# Designing an antibody Fv against a bacterial SnoaL-like domain-containing protein

Target, a bacterial SnoaL-like domain-containing protein: MTDKLSDEQLAQLFAKQEITERLAAYCRAMDRIDLDLARSVFHPDAVLDYGAMFTGSTDEFAEFIGAVHPAFEGHVHHLGSIGINVHGDEAGSEAYVISRLRSRMDDGTFSDFVSYGRYVDEWQRRQGIWRISRRHYLHVLDETRPITAPAFPAGGSRDRNDPVYGALERPGKQNS

Starting Fv, numbered sequentially along each chain: VH: QVQLLESGAELARPGASVKLSCKASGYDFTVYQMQWVRQRPGQGLEWIGAISIFYDLKRYSQKFKGKATLTADTSSSTASMQLSSLASEDSAVYYCARVSLKSHYWGQGTSVTVSS VL: DIQMTQSPSSLSASLGGKVTITCKANQDIRKFLAWYQHKPGKGPRLLIYYADRLASGISSRFSGSGSGRDYSFSISNLEPEDAATYYCLQSGGQAATFGGGTKLEIK

Predicted starting complex, target first:
Amino acid sequence: MTDKLSDEQLAQLFAKQEITERLAAYCRAMDRIDLDLARSVFHPDAVLDYGAMFTGSTDEFAEFIGAVHPAFEGHVHHLGSIGINVHGDEAGSEAYVISRLRSRMDDGTFSDFVSYGRYVDEWQRRQGIWRISRRHYLHVLDETRPITAPAFPAGGSRDRNDPVYGALERPGKQNS
Amino acid sequence: QVQLLESGAELARPGASVKLSCKASGYDFTVYQMQWVRQRPGQGLEWIGAISIFYDLKRYSQKFKGKATLTADTSSSTASMQLSSLASEDSAVYYCARVSLKSHYWGQGTSVTVSS
Amino acid sequence: DIQMTQSPSSLSASLGGKVTITCKANQDIRKFLAWYQHKPGKGPRLLIYYADRLASGISSRFSGSGSGRDYSFSISNLEPEDAATYYCLQSGGQAATFGGGTKLEIK
């Protein structure tokens, strides 16, 4: 091709890609209750601000997830639109998210809590790694839905036995 | 700094109901679930149930469904457990606990005695 | 509810020794298992969480291991204050379940 990207343009592209994958890793961590992966998305000193629902550290948030989320039947976090601005070793982002948390009811049916929100995040690059320094979750709207009978059993697993870990780590390549 | 103050001892007749309370302070009451545990004399710990205030969800051990009813009042930061249809085997010390994955805080315990 | 089988129910050991206690679940609990120490007149004390992580302020003499349905807990270099009853607690299902407990005596 005739034009090549500047070093600054390349750095912007790599930063935006890493931030996007880190946001996806957060959703993967929530859905598989992978607390180490969840913590890895944030700097150790990050502040997570979910408004009146929660304000605290990365460790406190992981503690909450690990104590409460195993009891759900299932959960899905789905990212939508993502915008990212990068300035040197700092960045800001907005990501829309739909989360669905399924609970089993006493009569054998299910109830789904569905939440629509936005992650408004501040990022810092430290020692070559982009992580969130401040997470601001903004609730937009929600609904609760009764579910009488799911048509299909869930695939995969809500732990590190899920096939995604093999697929992302090393899909068959032998080092040598 | 985190404190859980349980209500006082209860003496009840068979068939009665009692309501035990657990007032929380020193943390965000809505973020952490409150668990209830009992220990009968000479027996091990039994998990009764939990209330997740953030999700407004209640979970019960199968043994305690219909026996225990968990509630929470966010305005007073108080979790409560009602025990119904009391029998002699319900005589025990009942604990509330704020439990996260790697930390825990326990109330001092409430003694319930059911006597004929 | 998930059933927990804790073994042994009681145990005697010497100062400076090592003991191992096991808990087996009747289904996969994905390492959501804690170990508690309980002494008369005190509330239970968390020792190990997530099967193998030390709780805050707990000595490295305590350790845990396991995955799936099978979990172990050990105390090394036994001290007199380790005399207590020990419980596992699973939190991998909708309802949590304690193991039956292990009473440890120090000779």

All structures and binding effects here are model predictions, and experiments might show something different.

## Heavy-chain T30->S and light-chain F32->V

Pairing heavy-chain T30->S with light-chain F32->V is predicted to diminish binding sharply relative to the starting design, which remains the parent. The mutant cannot be placed confidently on the target, so we can only reason from the old contacts.

Heavy-chain T30, in CDR-H1, just grazes target A52 and M53. Light-chain F32, in CDR-L1, packs against target I33, G66 and P70, a nonpolar patch well suited to a flat ring. Valine's shorter reach is the likelier problem, though this mutant does not separate the two changes.

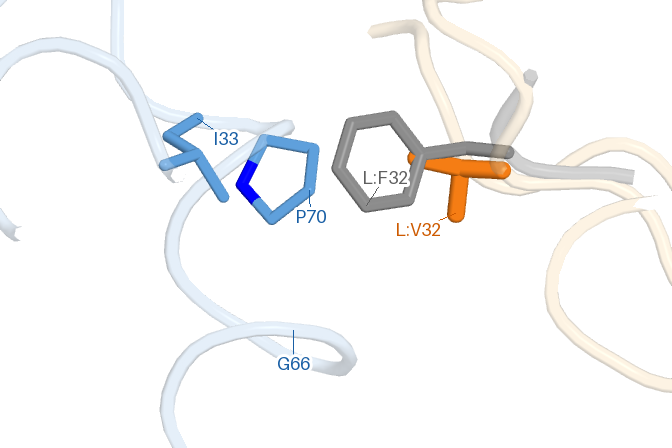
Light-chain F32->V, overlaid on the parent's pose, with the old side chain in gray, the new one in orange and target I33, G66 and P70 in blue. The close-ups each come from a single predicted structure, whose polar contacts are dashed; a bond that most other predictions lack is treated as absent in the text.

## Heavy-chain S52->Y and Y55->G, light-chain R53->W

The mutant with heavy-chain S52->Y and Y55->G and light-chain R53->W scores below the parent and is set aside. It too lacks a reliable pose.

In CDR-H2, heavy-chain Y55 lies against target F64, V68, H69, F72 and L101 and hydrogen-bonds to H69, which glycine has no side chain to do. Heavy-chain S52 only brushes target V68, and there may be no room for a tyrosine. Light-chain R53, in CDR-L2, sits near the like charge of target R39 but forms a salt bridge with target D36 that tryptophan cannot replace. Any of these could contribute.

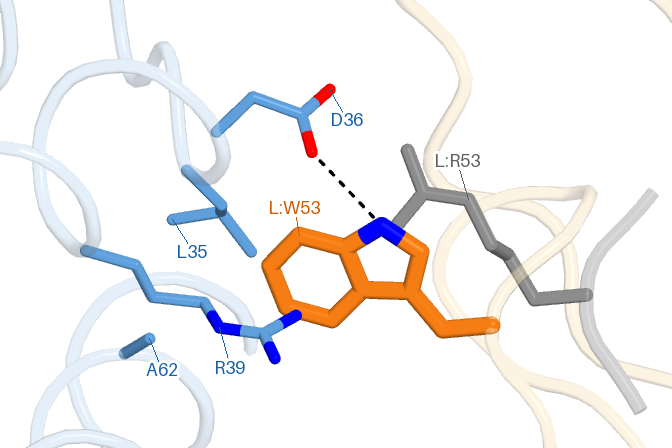
Light-chain R53->W with target L35, D36, R39 and A62.

## Heavy-chain S52->T and S100->T

Heavy-chain S52->T with S100->T is predicted to be very damaging, and neither is kept.

Heavy-chain S100, in CDR-H3, hydrogen-bonds to target E63, while heavy-chain S52 sits at the edge of target V68. Threonine retains the hydroxyl but adds a methyl close to the backbone, which could crowd a snug site or shift a loop. Without a trustworthy model of the complex, we cannot say which position objects.

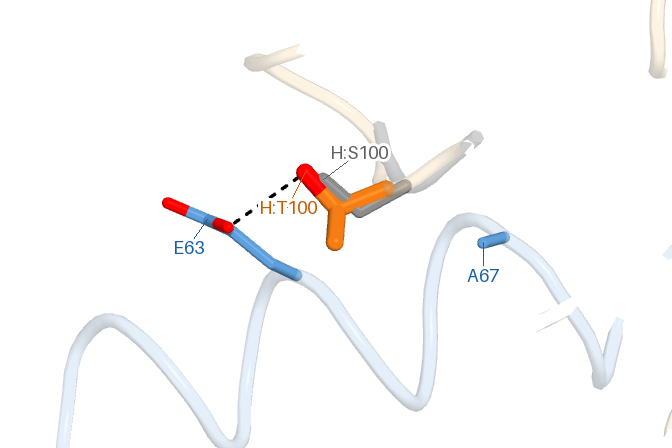
Heavy-chain S100->T with target E63 and A67.

## Heavy-chain L101->F

For heavy-chain L101->F, the predicted effect is strongly negative, so the parent is unchanged.

This CDR-H3 leucine packs against target E63 and G66, and its backbone hydrogen-bonds to E63. The mutant yields no convincing pose. A larger, stiffer side chain may be hard to accommodate in this version of the loop, but the contacts do not establish a cause.

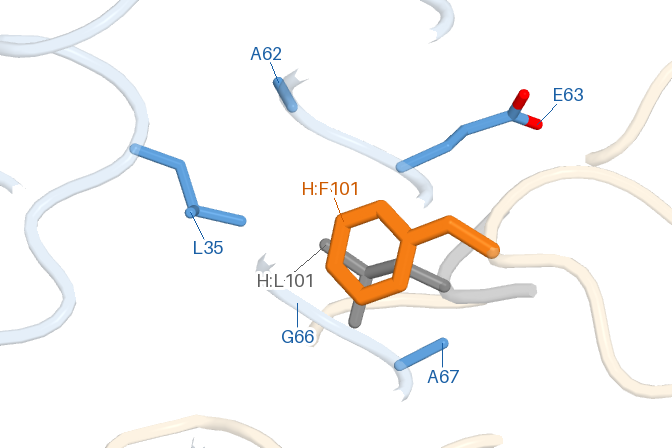
Heavy-chain L101->F with target L35, A62, E63, G66 and A67.

## Heavy-chain Y32->F and Y55->F, light-chain Q94->L

Together, heavy-chain Y32->F and Y55->F and light-chain Q94->L score far below the parent and are discarded.

Each mutation removes a polar group. Heavy-chain Y32 has only a glancing contact with target E60, but heavy-chain Y55 hydrogen-bonds to target H69. Light-chain Q94, in CDR-L3, packs on target R104 and hydrogen-bonds to its backbone. Losing those bonds is a plausible explanation, although the mutant's placement is too uncertain to check it.

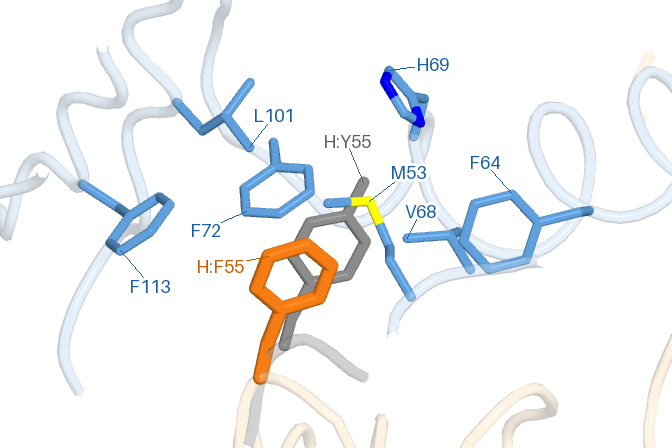
Heavy-chain Y55->F with target M53, F64, V68, H69, F72, L101 and F113.

## Heavy-chain L57->F

Heavy-chain L57->F is predicted to boost binding substantially, and this mutant becomes the parent.

The CDR-H2 leucine packs on target F72. Phenylalanine keeps that contact and extends it to target A71. The broader ring probably covers this hydrophobic surface more fully, with an aromatic partner in F72. Light-chain Q94 loses its packing on target R104, apparently an affordable cost.

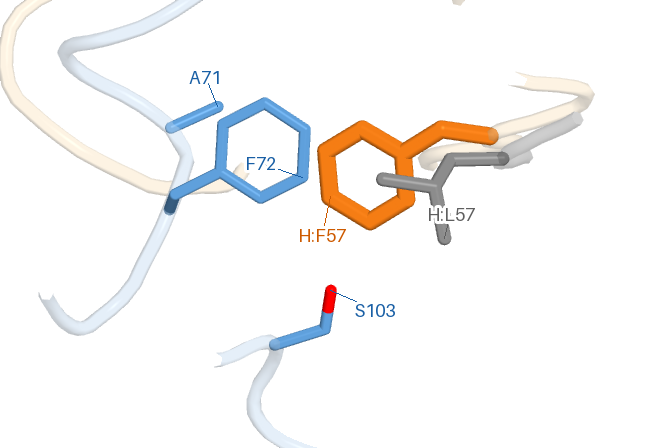
Heavy-chain L57->F with target A71, F72 and S103.

## Heavy-chain S103->R

Heavy-chain S103->R is predicted to be tolerated, scoring about level with the parent, and is not carried forward.

The CDR-H3 serine hardly reaches target E63, whereas arginine forms a salt bridge with it. Meanwhile, the bridge between light-chain R53 and target D36 disappears. The two may offset each other, or the new pair may add little because heavy-chain K102 already engages E63.

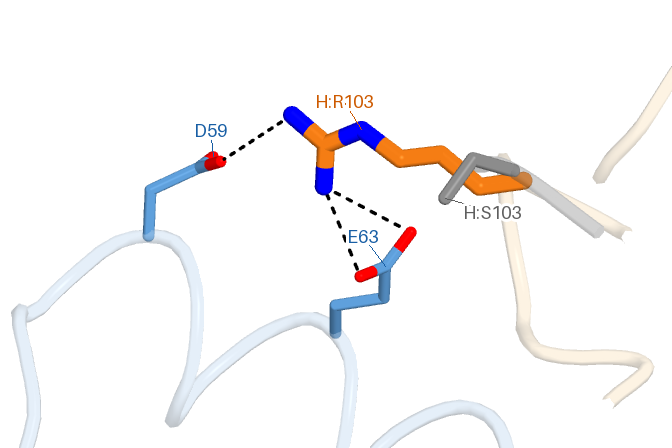
Heavy-chain S103->R with target D59 and E63.

## Heavy-chain L101->F and K102->S

The combination of heavy-chain L101->F and K102->S is computed to be favorable, and both pass into the new parent.

Heavy-chain F101 keeps leucine's packing on target E63 and G66, reaches target L35, and hydrogen-bonds to E63 through its backbone. Heavy-chain S102 gives up lysine's salt bridges to target D59 and E63, instead holding E63 with hydrogen bonds from both side chain and backbone. Elsewhere, heavy-chain V31 gains packing on target F64, and light-chain Q94 regains it on target R104.

Recall that L101->F alone scores far below the starting design. A smaller neighbor may let the loop seat the ring, but heavy-chain F57 is also present now, and K102->S is not tested alone. The gain belongs to the pair in this background.

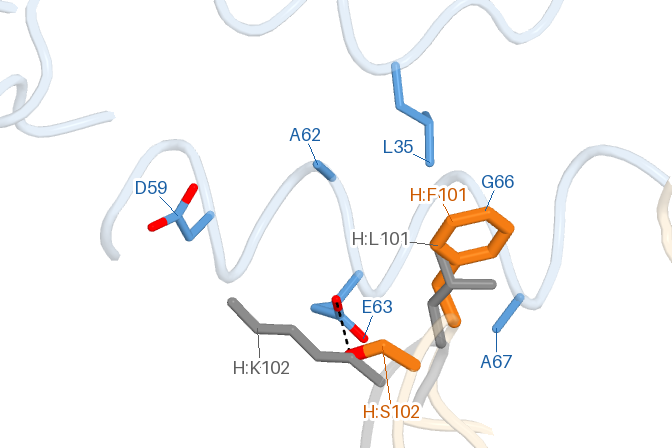
Heavy-chain L101->F and K102->S with target L35, D59, A62, E63, G66 and A67.

## Heavy-chain S102->H

With heavy-chain S102->H, the mutant scores far below the parent, so serine stays.

Histidine packs against target E63 without either of serine's hydrogen bonds, and the Fv adopts a different pose. Length alone is an unlikely explanation, since lysine also fits here in earlier parents. More probably, a rigid ring near the backbone cannot present the donors that E63 accepts from a small or flexible residue.

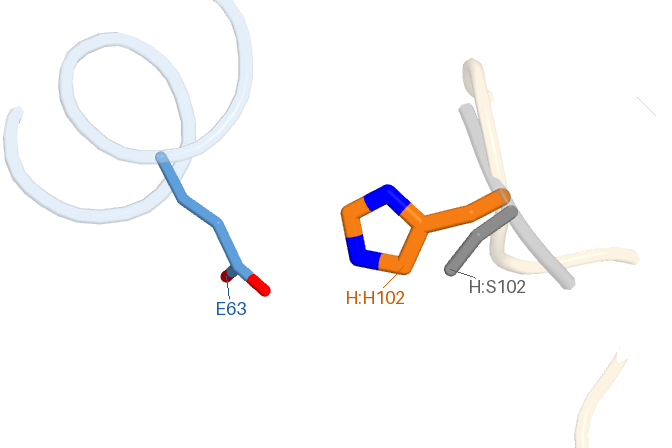
Heavy-chain S102->H with target E63, the parent being overlaid on the mutant's pose.

## Heavy-chain D28->N and S103->R, light-chain G93->S

The predicted effect of heavy-chain D28->N and S103->R with light-chain G93->S is positive, and all three are carried forward as the parent.

In CDR-H1, heavy-chain D28 has no persistent target contact, while the uncharged asparagine lightly touches target M53 and F54. Heavy-chain R103 now forms a salt bridge with target D59, the acid that heavy-chain K102 used to engage, and packs on target E63. Light-chain S93, in CDR-L3, skims target P70 and A71 just as glycine does. The salt bridge is the most visible change, but this mutant cannot tell us whether it accounts for the gain.

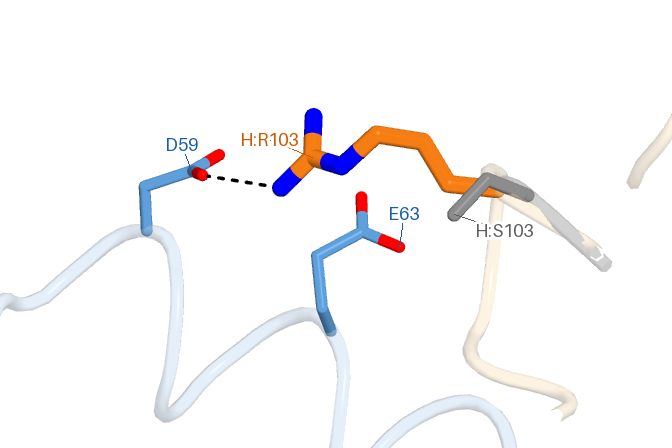
Heavy-chain S103->R with target D59 and E63.

## Heavy-chain Y55->F

On its own, heavy-chain Y55->F is computed to be unfavorable, and the parent keeps its tyrosine.

The ring still packs on target F64, V68 and H69, but the hydrogen bond to H69 goes, as does the packing on target F72 and L101. Heavy-chain Y32 also loses a hydrogen bond to the backbone of target E60, and heavy-chain Q33 its packing on target V68. The hydroxyl seems to position the ring and perhaps the surrounding loops, consistent with the poor predictions for both earlier mutants that lack it.

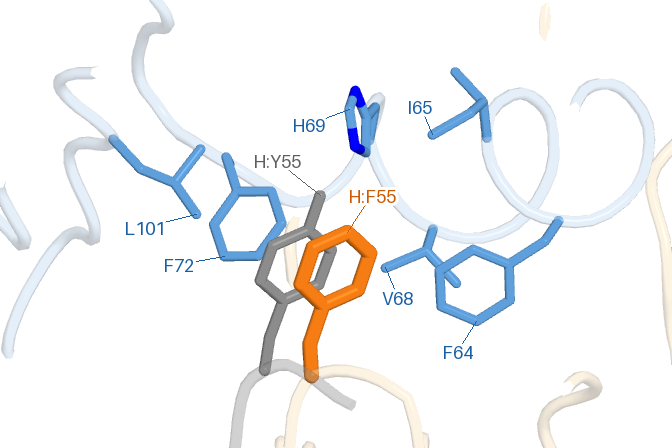
Heavy-chain Y55->F with target F64, I65, V68, H69, F72 and L101.

## Light-chain R30->S

Light-chain R30->S is predicted to diminish binding and is not retained.

This CDR-L1 arginine lies close to target R158, so removing its charge might look helpful. However, it also hydrogen-bonds to the backbone of target P70 and R158 and packs on target D159. Serine is left with only packing on R158. The guanidinium's reach and hydrogen bonds appear to outweigh any repulsion.

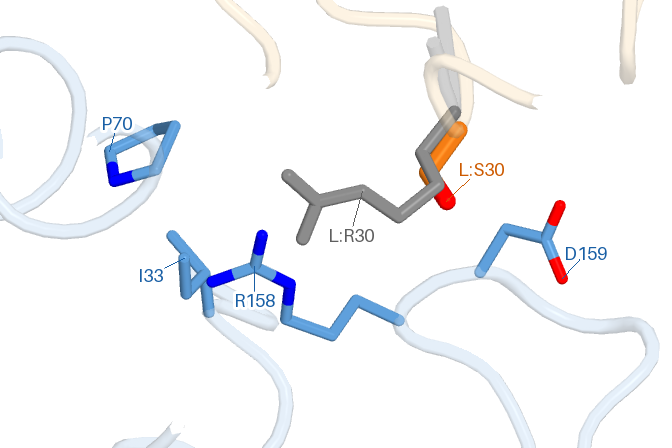
Light-chain R30->S with target I33, P70, R158 and D159.

## Heavy-chain R103->S

The reversion heavy-chain R103->S is predicted to be neutral, and the parent stays as it is.

The salt bridge to target D59 and the packing on target E63 give way to a faint contact with E63. Arginine and serine thus score alike in two backgrounds, perhaps because water competes well for these charges. That suggests the earlier triple mutant owes its gain to heavy-chain D28->N, light-chain G93->S or both, though their sparse contacts do not explain it.

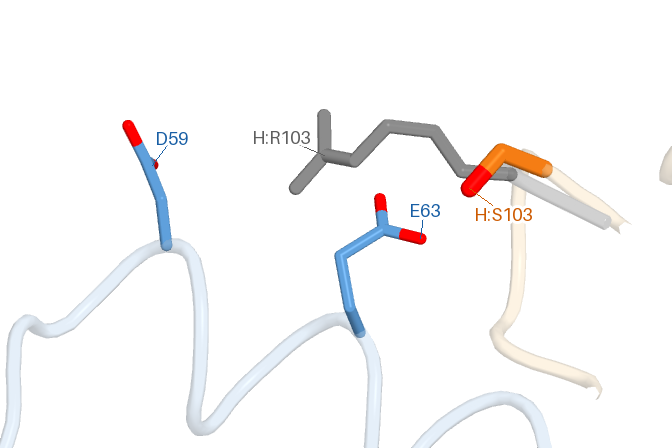
Heavy-chain R103->S with target D59 and E63.

## Heavy-chain F57->Y and light-chain R30->K

Heavy-chain F57->Y with light-chain R30->K scores below the parent, and both are dropped.

In this parent, heavy-chain F57 packs on target A71, F72 and S103. Tyrosine adds a hydrogen bond to the backbone of target R104 but loses A71. Nearby, heavy-chain F54 picks up target A52, while it and heavy-chain Y55 lose target F64, and heavy-chain Q33 loses target V68. Light-chain K30 keeps the charge and the packing on target D159, but not arginine's hydrogen bonds, echoing the serine mutant. Either mutation could be responsible.

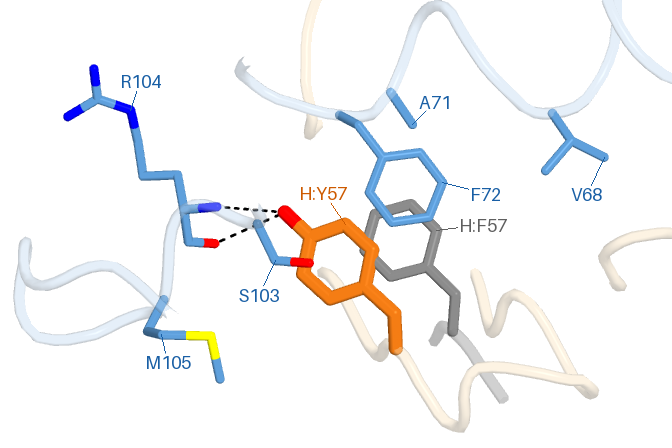
Heavy-chain F57->Y with target V68, A71, F72, S103, R104 and M105.

## Light-chain F32->L

Light-chain F32->L is predicted to be severely damaging and is not kept.

The parent's ring rests on target I33 and P70, and with leucine no dependable pose emerges. Taken with the earlier mutant containing valine, this suggests that hydrophobicity is not enough and that the site needs the ring's breadth and flatness.

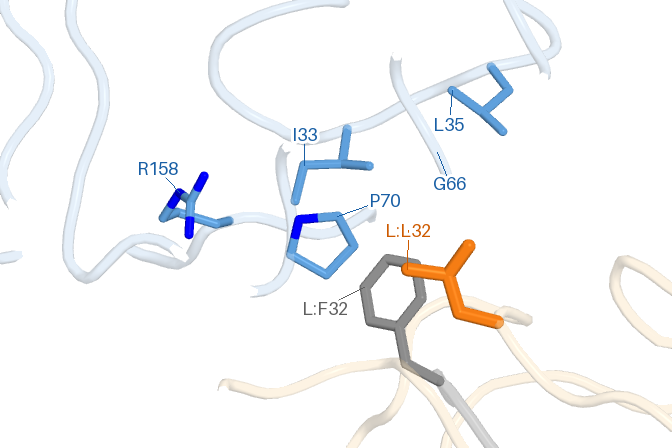
Light-chain F32->L with target I33, L35, G66, P70 and R158.

## What the predictions favor against this target

The best design carries heavy-chain D28->N, L57->F, L101->F, K102->S and S103->R, plus light-chain G93->S. It scores far above the starting design and has a confidently modelled interface.

Its sequence is: VH: QVQLLESGAELARPGASVKLSCKASGYNFTVYQMQWVRQRPGQGLEWIGAISIFYDFKRYSQKFKGKATLTADTSSSTASMQLSSLASEDSAVYYCARVSFSRHYWGQGTSVTVSS VL: DIQMTQSPSSLSASLGGKVTITCKANQDIRKFLAWYQHKPGKGPRLLIYYADRLASGISSRFSGSGSGRDYSFSISNLEPEDAATYYCLQSGSQAATFGGGTKLEIK

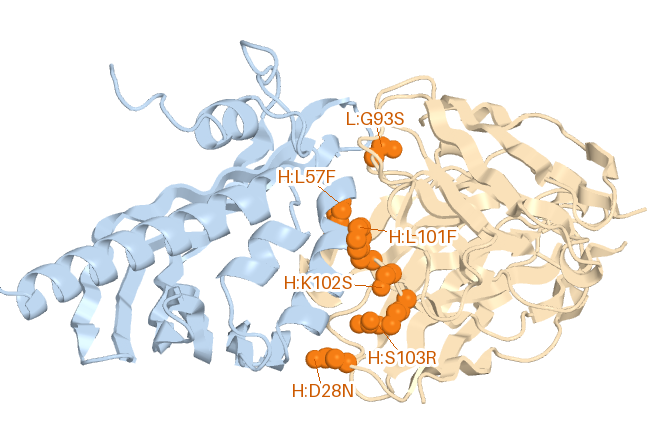
The whole final complex, with the target in pale blue, the Fv in pale orange and side chains that differ from the start as orange spheres.

The predictions favor aromatic rings along the target's helical stretch from E63 to A71 and its hydrophobic neighbors. Heavy-chain F57 covers target A71 and F72, light-chain F32 covers target I33 and P70, and heavy-chain Y55 combines packing around target F64 and V68 with a hydrogen bond to H69. Heavy-chain F101 reaches target L35, but is favored only in the background with heavy-chain S102 and F57.

The polar positions appear to need well-placed donors: serines at heavy-chain 100 and 102 for target E63, and arginine at light-chain 30 for the backbone of target P70 and R158. A salt bridge from heavy-chain 103 looks optional.

The changes to avoid, by these predictions, are aliphatic replacements for light-chain F32, loss of the heavy-chain Y55 hydroxyl, histidine at heavy-chain 102, and shortening light-chain R30. Even conservative swaps can be computed to be unfavorable when they remove a hydrogen bond or change a side chain's shape.